# Shaping a minibinder against GTP cyclohydrolase 1

GTP cyclohydrolase 1 catalyzes the first step of folate synthesis in bacteria. The target here was a bacterial sequence that may represent just one domain of the enzyme. The site combined helices, strands and nearby loops, with many aromatic and other hydrophobic side chains among several charged ones.

Target sequence: MSHDTFDENDWKRFLKHIGEDPNRPGLHETPARVQKAWRQWTAGYAQDPAEVLKVFEDGAEQYNELIVVRGIPVYSHCEHHLAPFFGKATIGYLPNGKIVGLSKLTRLVDCFARRLQVQERLTTQVAEALMTHLQPKAVGVVVSCRHMCMESRGIRTAGEETVTSAMLGELQPNLALRTEFLALARDK

The binder was a 64-residue miniprotein with two helices joined by a short loop.

Starting sequence: GRSREERREFFRELYREMEEFFEDMLEYLEENGGDADDIAELREMAAIWLAWMQMIFEDFERNQ

The predicted pose of the binder on its target:
């Protein structure tokens, strides 16, 4: 309900619930810090991907090659246990008259990552938002993350990554283009 | 089925990887024009995120 608030006293109650003393020195500031942090970690629910991707066309750009941006940070929380998962995204697109800057792509990823998430959904949402609002000829998104919650991903050891991808537009039927994109996405 | 020792080792390795991840993000911001407010915010969020991770791990241990 829009009138419900979740404040520092609720976080203190959570700490008491799990068997802690919220007044001990190590936890004294924790309720305020966690409340602030969870507002930021879920800020994506209030963001509009269309506004993040708002671009102004420059009539000088007729670039027709695949654009690939690597190393976009991904930091999110698994909806199953609110546990962190983190890693990097690679975004490739074949432009159709519009080019977006790195900062816009990073903000788009943050828009979906700052929610309770599933990595597959995060990957798909980024790809679909790019296709819808940038209208490129093709989009490819690869997300590679480490997960704290082993049940949701079947992870057995630290260091293993879960890789998800979404391919839209001309990347779907064009094996050569898809192969090139995937090779660039794996290159470190 | 993981043992208690295997879960603790997994957490230690994951914690170290998360620290490295945030160090890399801080370096990225510094090299690419992040201002002091952005850097300070990331440092604060990293500290809280690591504390949140530890709290979740302790909850997992109790529910075993």

All structures were modeled, and every verdict on binding is a prediction from those models rather than a measurement. A script chose the mutations and applied each set to the incumbent, the best design so far. Mutations always refer to the binder.

## The two helices and the N-terminus

The first variant, E17Y+W49Y, put a tyrosine on each helix, replacing a glutamate on the first and a tryptophan on the second. The starting design could not be placed reliably on the target, so none of its residues had contacts to compare. The pair was computed to be unfavorable and was dropped. The variant had no dependable placement either, leaving the loss unexplained.

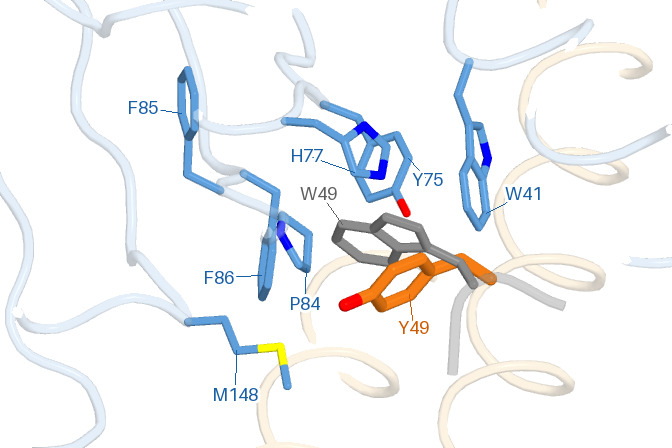
W49Y near target W41, Y75, H77 and P84, with the old side chain in gray, the new one in orange and target residues in blue. Here and below, any dashes link polar atoms that lie close in one sampled model; the text counts only contacts that most of the models share.

E13Q+I56L removed a negative charge from the first helix and exchanged one branched hydrophobic side chain for another on the second. These conservative changes were predicted to be harmless but no help, and the starting design stayed. How the binder sat on the target remained uncertain.

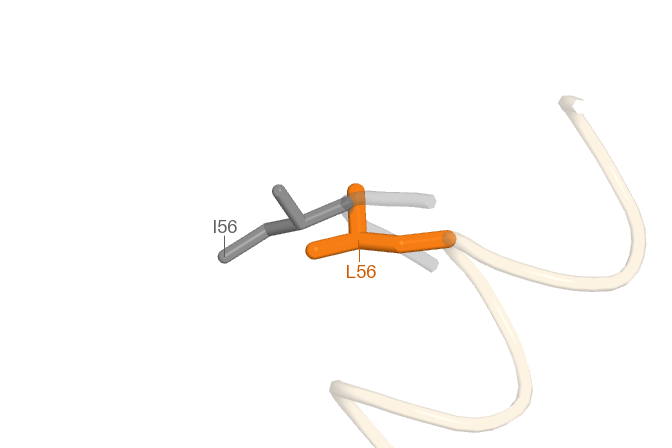
I56L, with the old binder laid onto the new pose and no target residue close enough to draw.

Next, F21M+E44L traded a first-helix aromatic ring for a flexible chain and made an acidic second-helix position hydrophobic. The result was a predicted loss. With no trustworthy complex, neither mutation could be singled out as the cause.

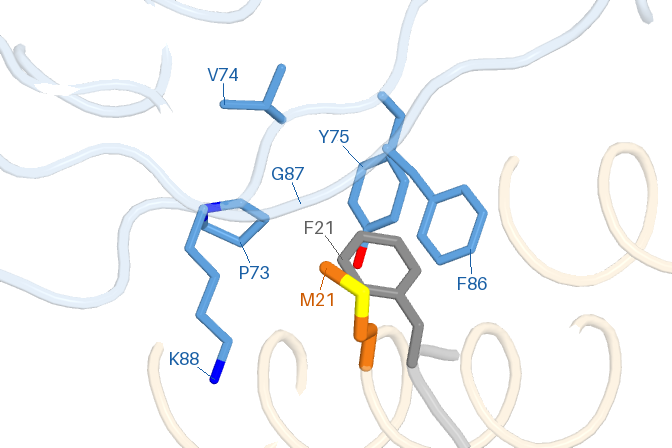
F21M beside target P73, Y75, F86 and G87.

R2H+F57W placed a histidine near the N-terminus and enlarged an aromatic side chain late in the second helix. Predicted binding was essentially unchanged, so the pair was not kept. This model did allow contacts to be read: binder H2 grazed target I155, and binder W57 brushed target M148. Such glancing contacts probably buried too little surface to matter.

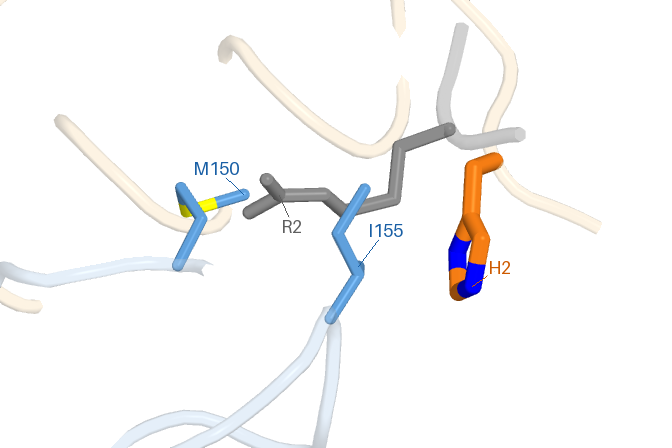
R2H near target M150 and I155.

Both mutations in F21Y+M25P fell on the first helix, adding a hydroxyl to a ring and replacing a methionine with proline. They were predicted to diminish binding, and no reliable pose emerged. Proline lacks the backbone hydrogen that a helix uses for hydrogen bonding, so a distorted helix is one possible reason.

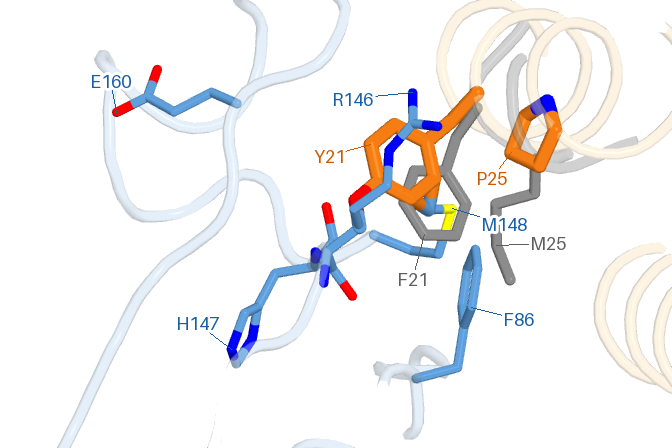
F21Y+M25P near target F86, R146 and M148, with the old binder laid onto the new pose.

## The second helix and the connecting loop

E41I+E44R replaced two glutamates early in the second helix, one with a hydrophobic residue and the other with a positive one. This was predicted to be harmful, and the starting design remained the incumbent. The model offered no firm contacts to explain why.

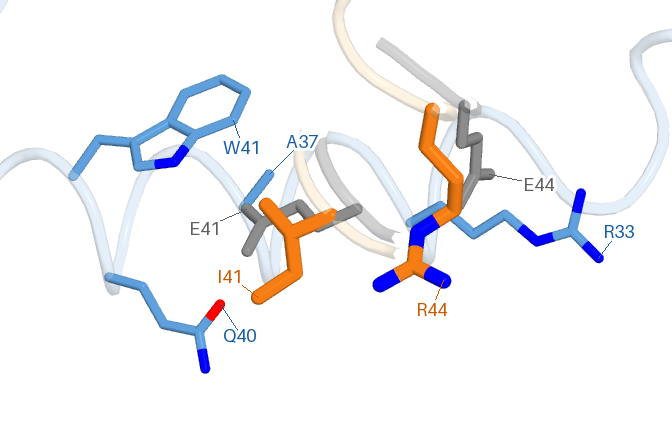
E41I+E44R near target R33, A37, Q40 and W41, with the old binder laid onto the new pose.

I48A+W49Y reduced the size of two neighbors in the middle of the second helix, neither of which had established contacts. It brought a large predicted gain and became the incumbent.

The binder now took up a well-defined position. Its A48 lay against target R33 and W41. Its Y49 packed among target W41, Y75, H77 and P84 and hydrogen-bonded to the backbone of target S76 and F85. Tyrosine suits such a spot because its ring covers hydrophobic surface while its hydroxyl can both donate and accept hydrogen bonds. Alanine may have let the helix come close enough to use that chemistry. Neither mutation was tested alone, however, and W49Y had already been part of a predicted loss alongside E17Y, so the credit belongs to the pair.

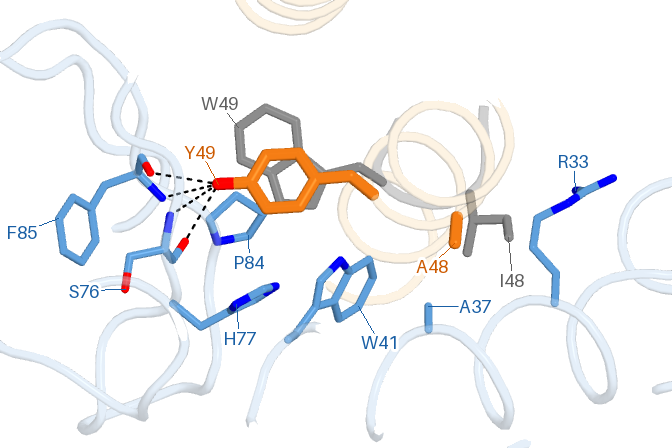
I48A+W49Y among target R33, W41, S76, H77, P84 and F85.

On this new background, G34F+F60E changed a loop glycine with no lasting target contact and a second-helix phenylalanine that rested on target H81 and M148. The combination was predicted to be severely damaging, and the binder lost its defined placement. A carboxylate is a poor substitute for a ring packed against methionine, and the loop may also have needed glycine's flexibility.

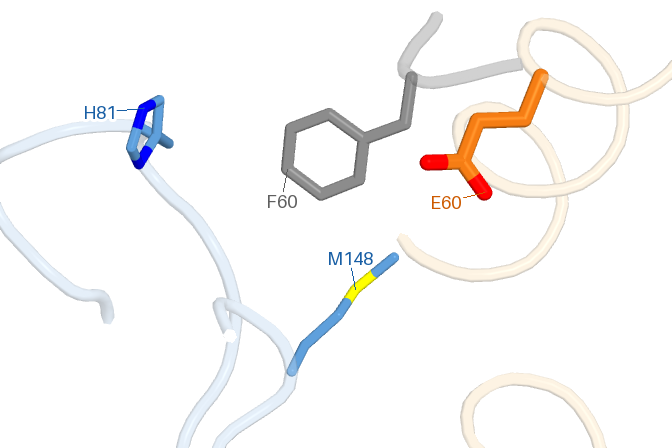
F60E beside target H81 and M148, with the variant laid onto the earlier design's pose.

N32Q+G34F paired the same loop mutation with a longer amide at the end of the first helix. Neither original residue touched the target consistently. The variant was computed to be strongly unfavorable, again without a reliable pose. Lost side-chain contacts cannot account for this. Glycine can adopt backbone angles that are difficult for other residues, so G34F may have disturbed the turn that aligns the helices, although it was never isolated.

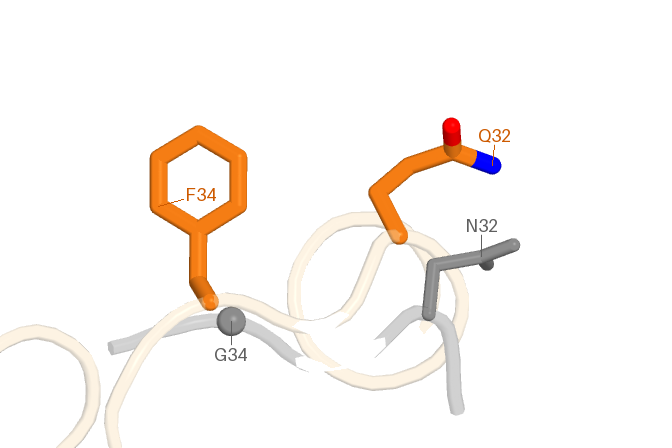
N32Q+G34F, with the variant laid onto the earlier design's pose and no target residue close enough to draw.

L42I+A48M altered two second-helix residues: a leucine that only skimmed target Y75, and the alanine next to target R33 and W41. A large predicted loss followed, leaving I48A+W49Y as the incumbent. The complex was no longer well defined. Methionine may have been too long for the space against the target's helix, though isoleucine's lower preference for helices could also have contributed.

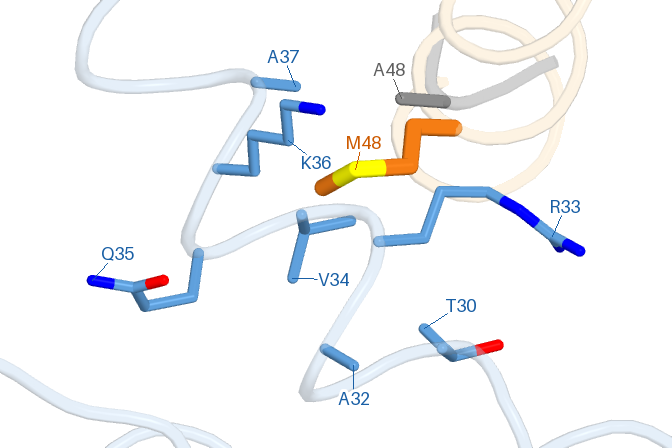
A48M near target T30, R33, K36 and A37, with the variant laid onto the earlier design's pose.

## The strand-facing surface, position 48 and the C-terminal end

M18A+R62K shortened a first-helix methionine that contacted target P84 and F86. It also replaced an arginine near the C-terminus that leaned on target I18 and formed a salt bridge with target E20. The pair was predicted to boost binding and was carried forward.

Binder A18 still touched target F86, and binder K62 still touched target I18, but the former's contact with P84 and the salt bridge were gone. The contacts therefore do not explain the gain. Alanine might have stabilized the helix or eased crowding, but the two mutations' effects cannot be separated.

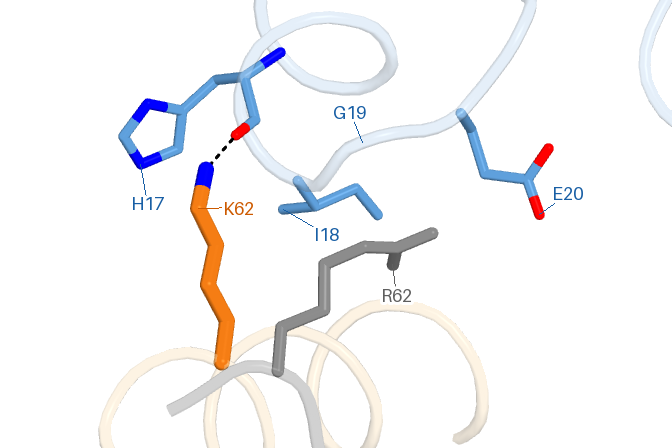
R62K beside target H17, I18, G19 and E20.

L14V+E17D trimmed a carbon from each of two first-helix side chains. The leucine had packed against target F86, R146 and M148, while the glutamate touched F86 and formed a salt bridge with R146. The changes were predicted to be tolerated, with no gain to displace the incumbent.

Binder D17 preserved the glutamate's interactions, and binder V14 kept target F86 and M148 but no longer reached R146. Elsewhere, binder E41 stopped packing against target Q40, and binder M55 parted from target T30. The surviving hydrophobic contacts and charge pair were apparently sufficient.

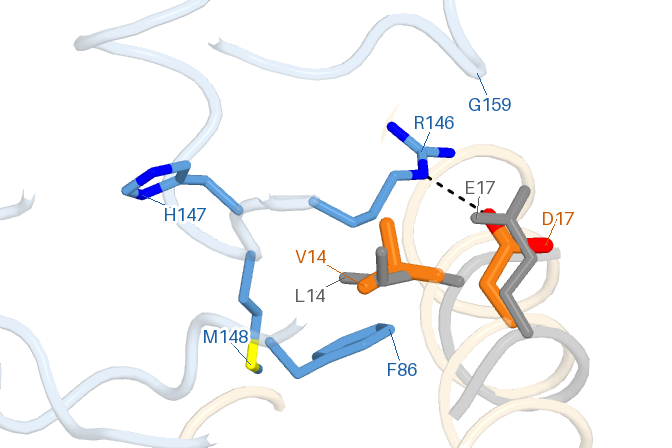
L14V+E17D against target F86, R146 and M148.

E13Q+A48D neutralized a first-helix glutamate that had no steady partner on the target and put an acid where alanine met target W41. It was computed to be unfavorable and was set aside.

Yet new contacts appeared. Binder Q13 reached target A158, binder D48 touched target A37 and W41, and both D48 and binder E44 formed salt bridges with target R33. Meanwhile, binder M45 shifted from target A37 and Q40 to Y75. Since E13Q had earlier been part of a neutral pair, A48D is the likelier cause. Stripping water from a carboxylate beside a tryptophan may have cost more than the salt bridges returned.

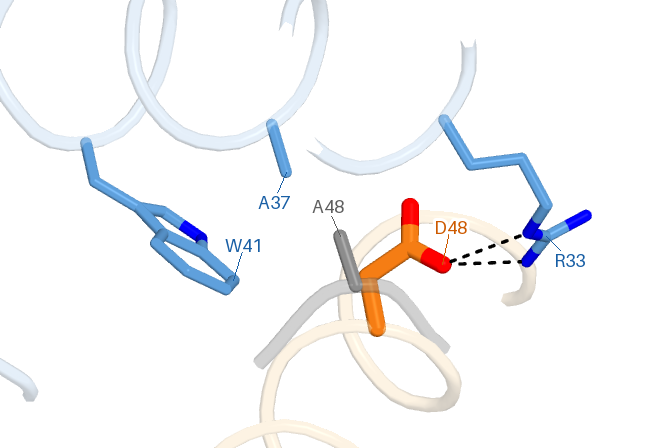
A48D among target R33, A37 and W41.

F21V+K62I changed the first-helix phenylalanine that spanned target P73, Y75, F86 and G87, along with the lysine beside target I18. Binding was predicted to diminish sharply, and the variant could not be placed with confidence. Valine is short and a relatively poor helix former, so it probably could not stand in for a ring lying across the target's strands. K62I may have added to the damage.

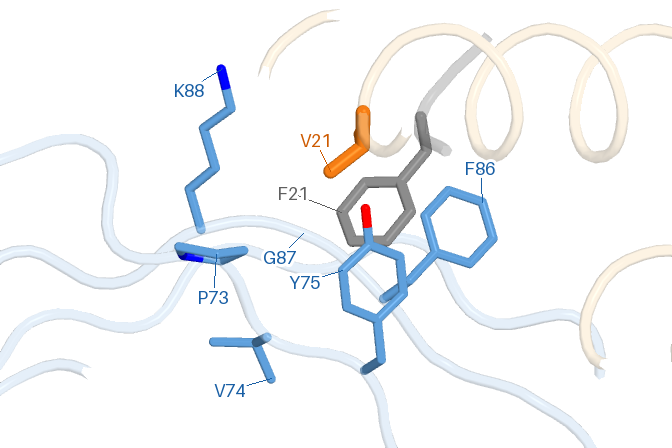
F21V near target P73, Y75, F86 and G87.

F21M+K62W gave the same two positions, facing the target's strands and its I18, a methionine and a tryptophan. This produced a predicted loss, though a smaller one, and the incumbent stayed.

Binder M21 retained target Y75 and F86 but missed P73 and G87, while binder W62 found no stable contact. Along the second helix, W52 lost target F14, M55 lost target T30, and M45 moved from target A37 to Y75. Methionine seems to have been only a partial substitute for the ring, although the bulky tryptophan could also have unsettled the fit.

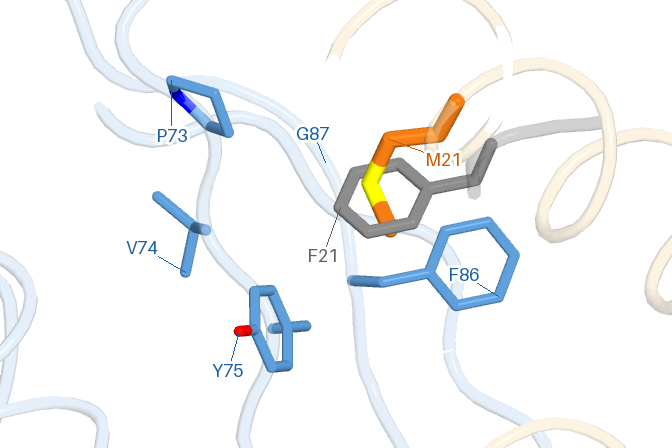
F21M against target P73, V74, Y75, F86 and G87.

F10Y+A48R added a hydroxyl to a first-helix ring that touched target E151 and put arginine in place of the alanine against target W41. The pair was predicted to be very harmful, and no credible pose remained. Arginine could have crowded the interface and been repelled by target R33. That would fit the losses seen with methionine and aspartate at binder position 48, both larger than alanine, but a role for F10Y cannot be excluded.

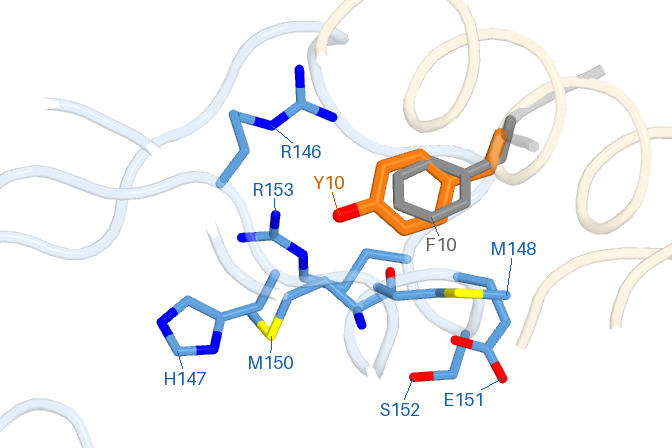
F10Y near target R146, M148 and E151, with the variant laid onto the earlier design's pose.

## The whole interface

The best design was M18A+I48A+W49Y+R62K, which had a confidently modeled interface and a large predicted gain over the start.

Final sequence: GRSREERREFFRELYREAEEFFEDMLEYLEENGGDADDIAELREMAAAYLAWMQMIFEDFEKNQ

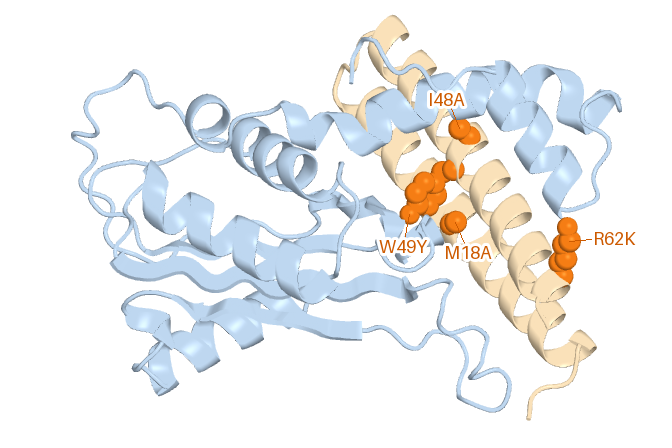
The final complex, with the target in pale blue, the binder in pale orange and side chains that differ from the start as orange spheres.

The predictions favor a small, uncharged residue at binder position 48 next to a tyrosine at 49. Alanine fitted against target W41, while the tyrosine combined aromatic packing with hydrogen bonds to the target's strand backbone. Binder W52, never mutated, made a similar combination, nestling among target W11, F14, W38, W41, L82 and P84 and bonding to the backbone of L82.

On the first helix, the models favor phenylalanine at 21 over the target's Y75 and F86 patch. Alanine sufficed at 18, leucine or valine served at 14, and either acid at 17 paired with target R146. Hydrophobic binder residues F11, L14, M53, I56 and F60 surrounded target M148, and lysine at binder position 62 was accommodated beside target I18 without a salt bridge.

Because mutations came in pairs, the warnings are inferences. The predictions argue against bulk or charge at binder position 48, giving up the rings at 21 and 60, hydrophobic replacements at 62, and a large residue in place of the loop glycine at 34. Overall, they favor close hydrophobic packing and hydrogen bonds to the target's backbone over additional salt bridges.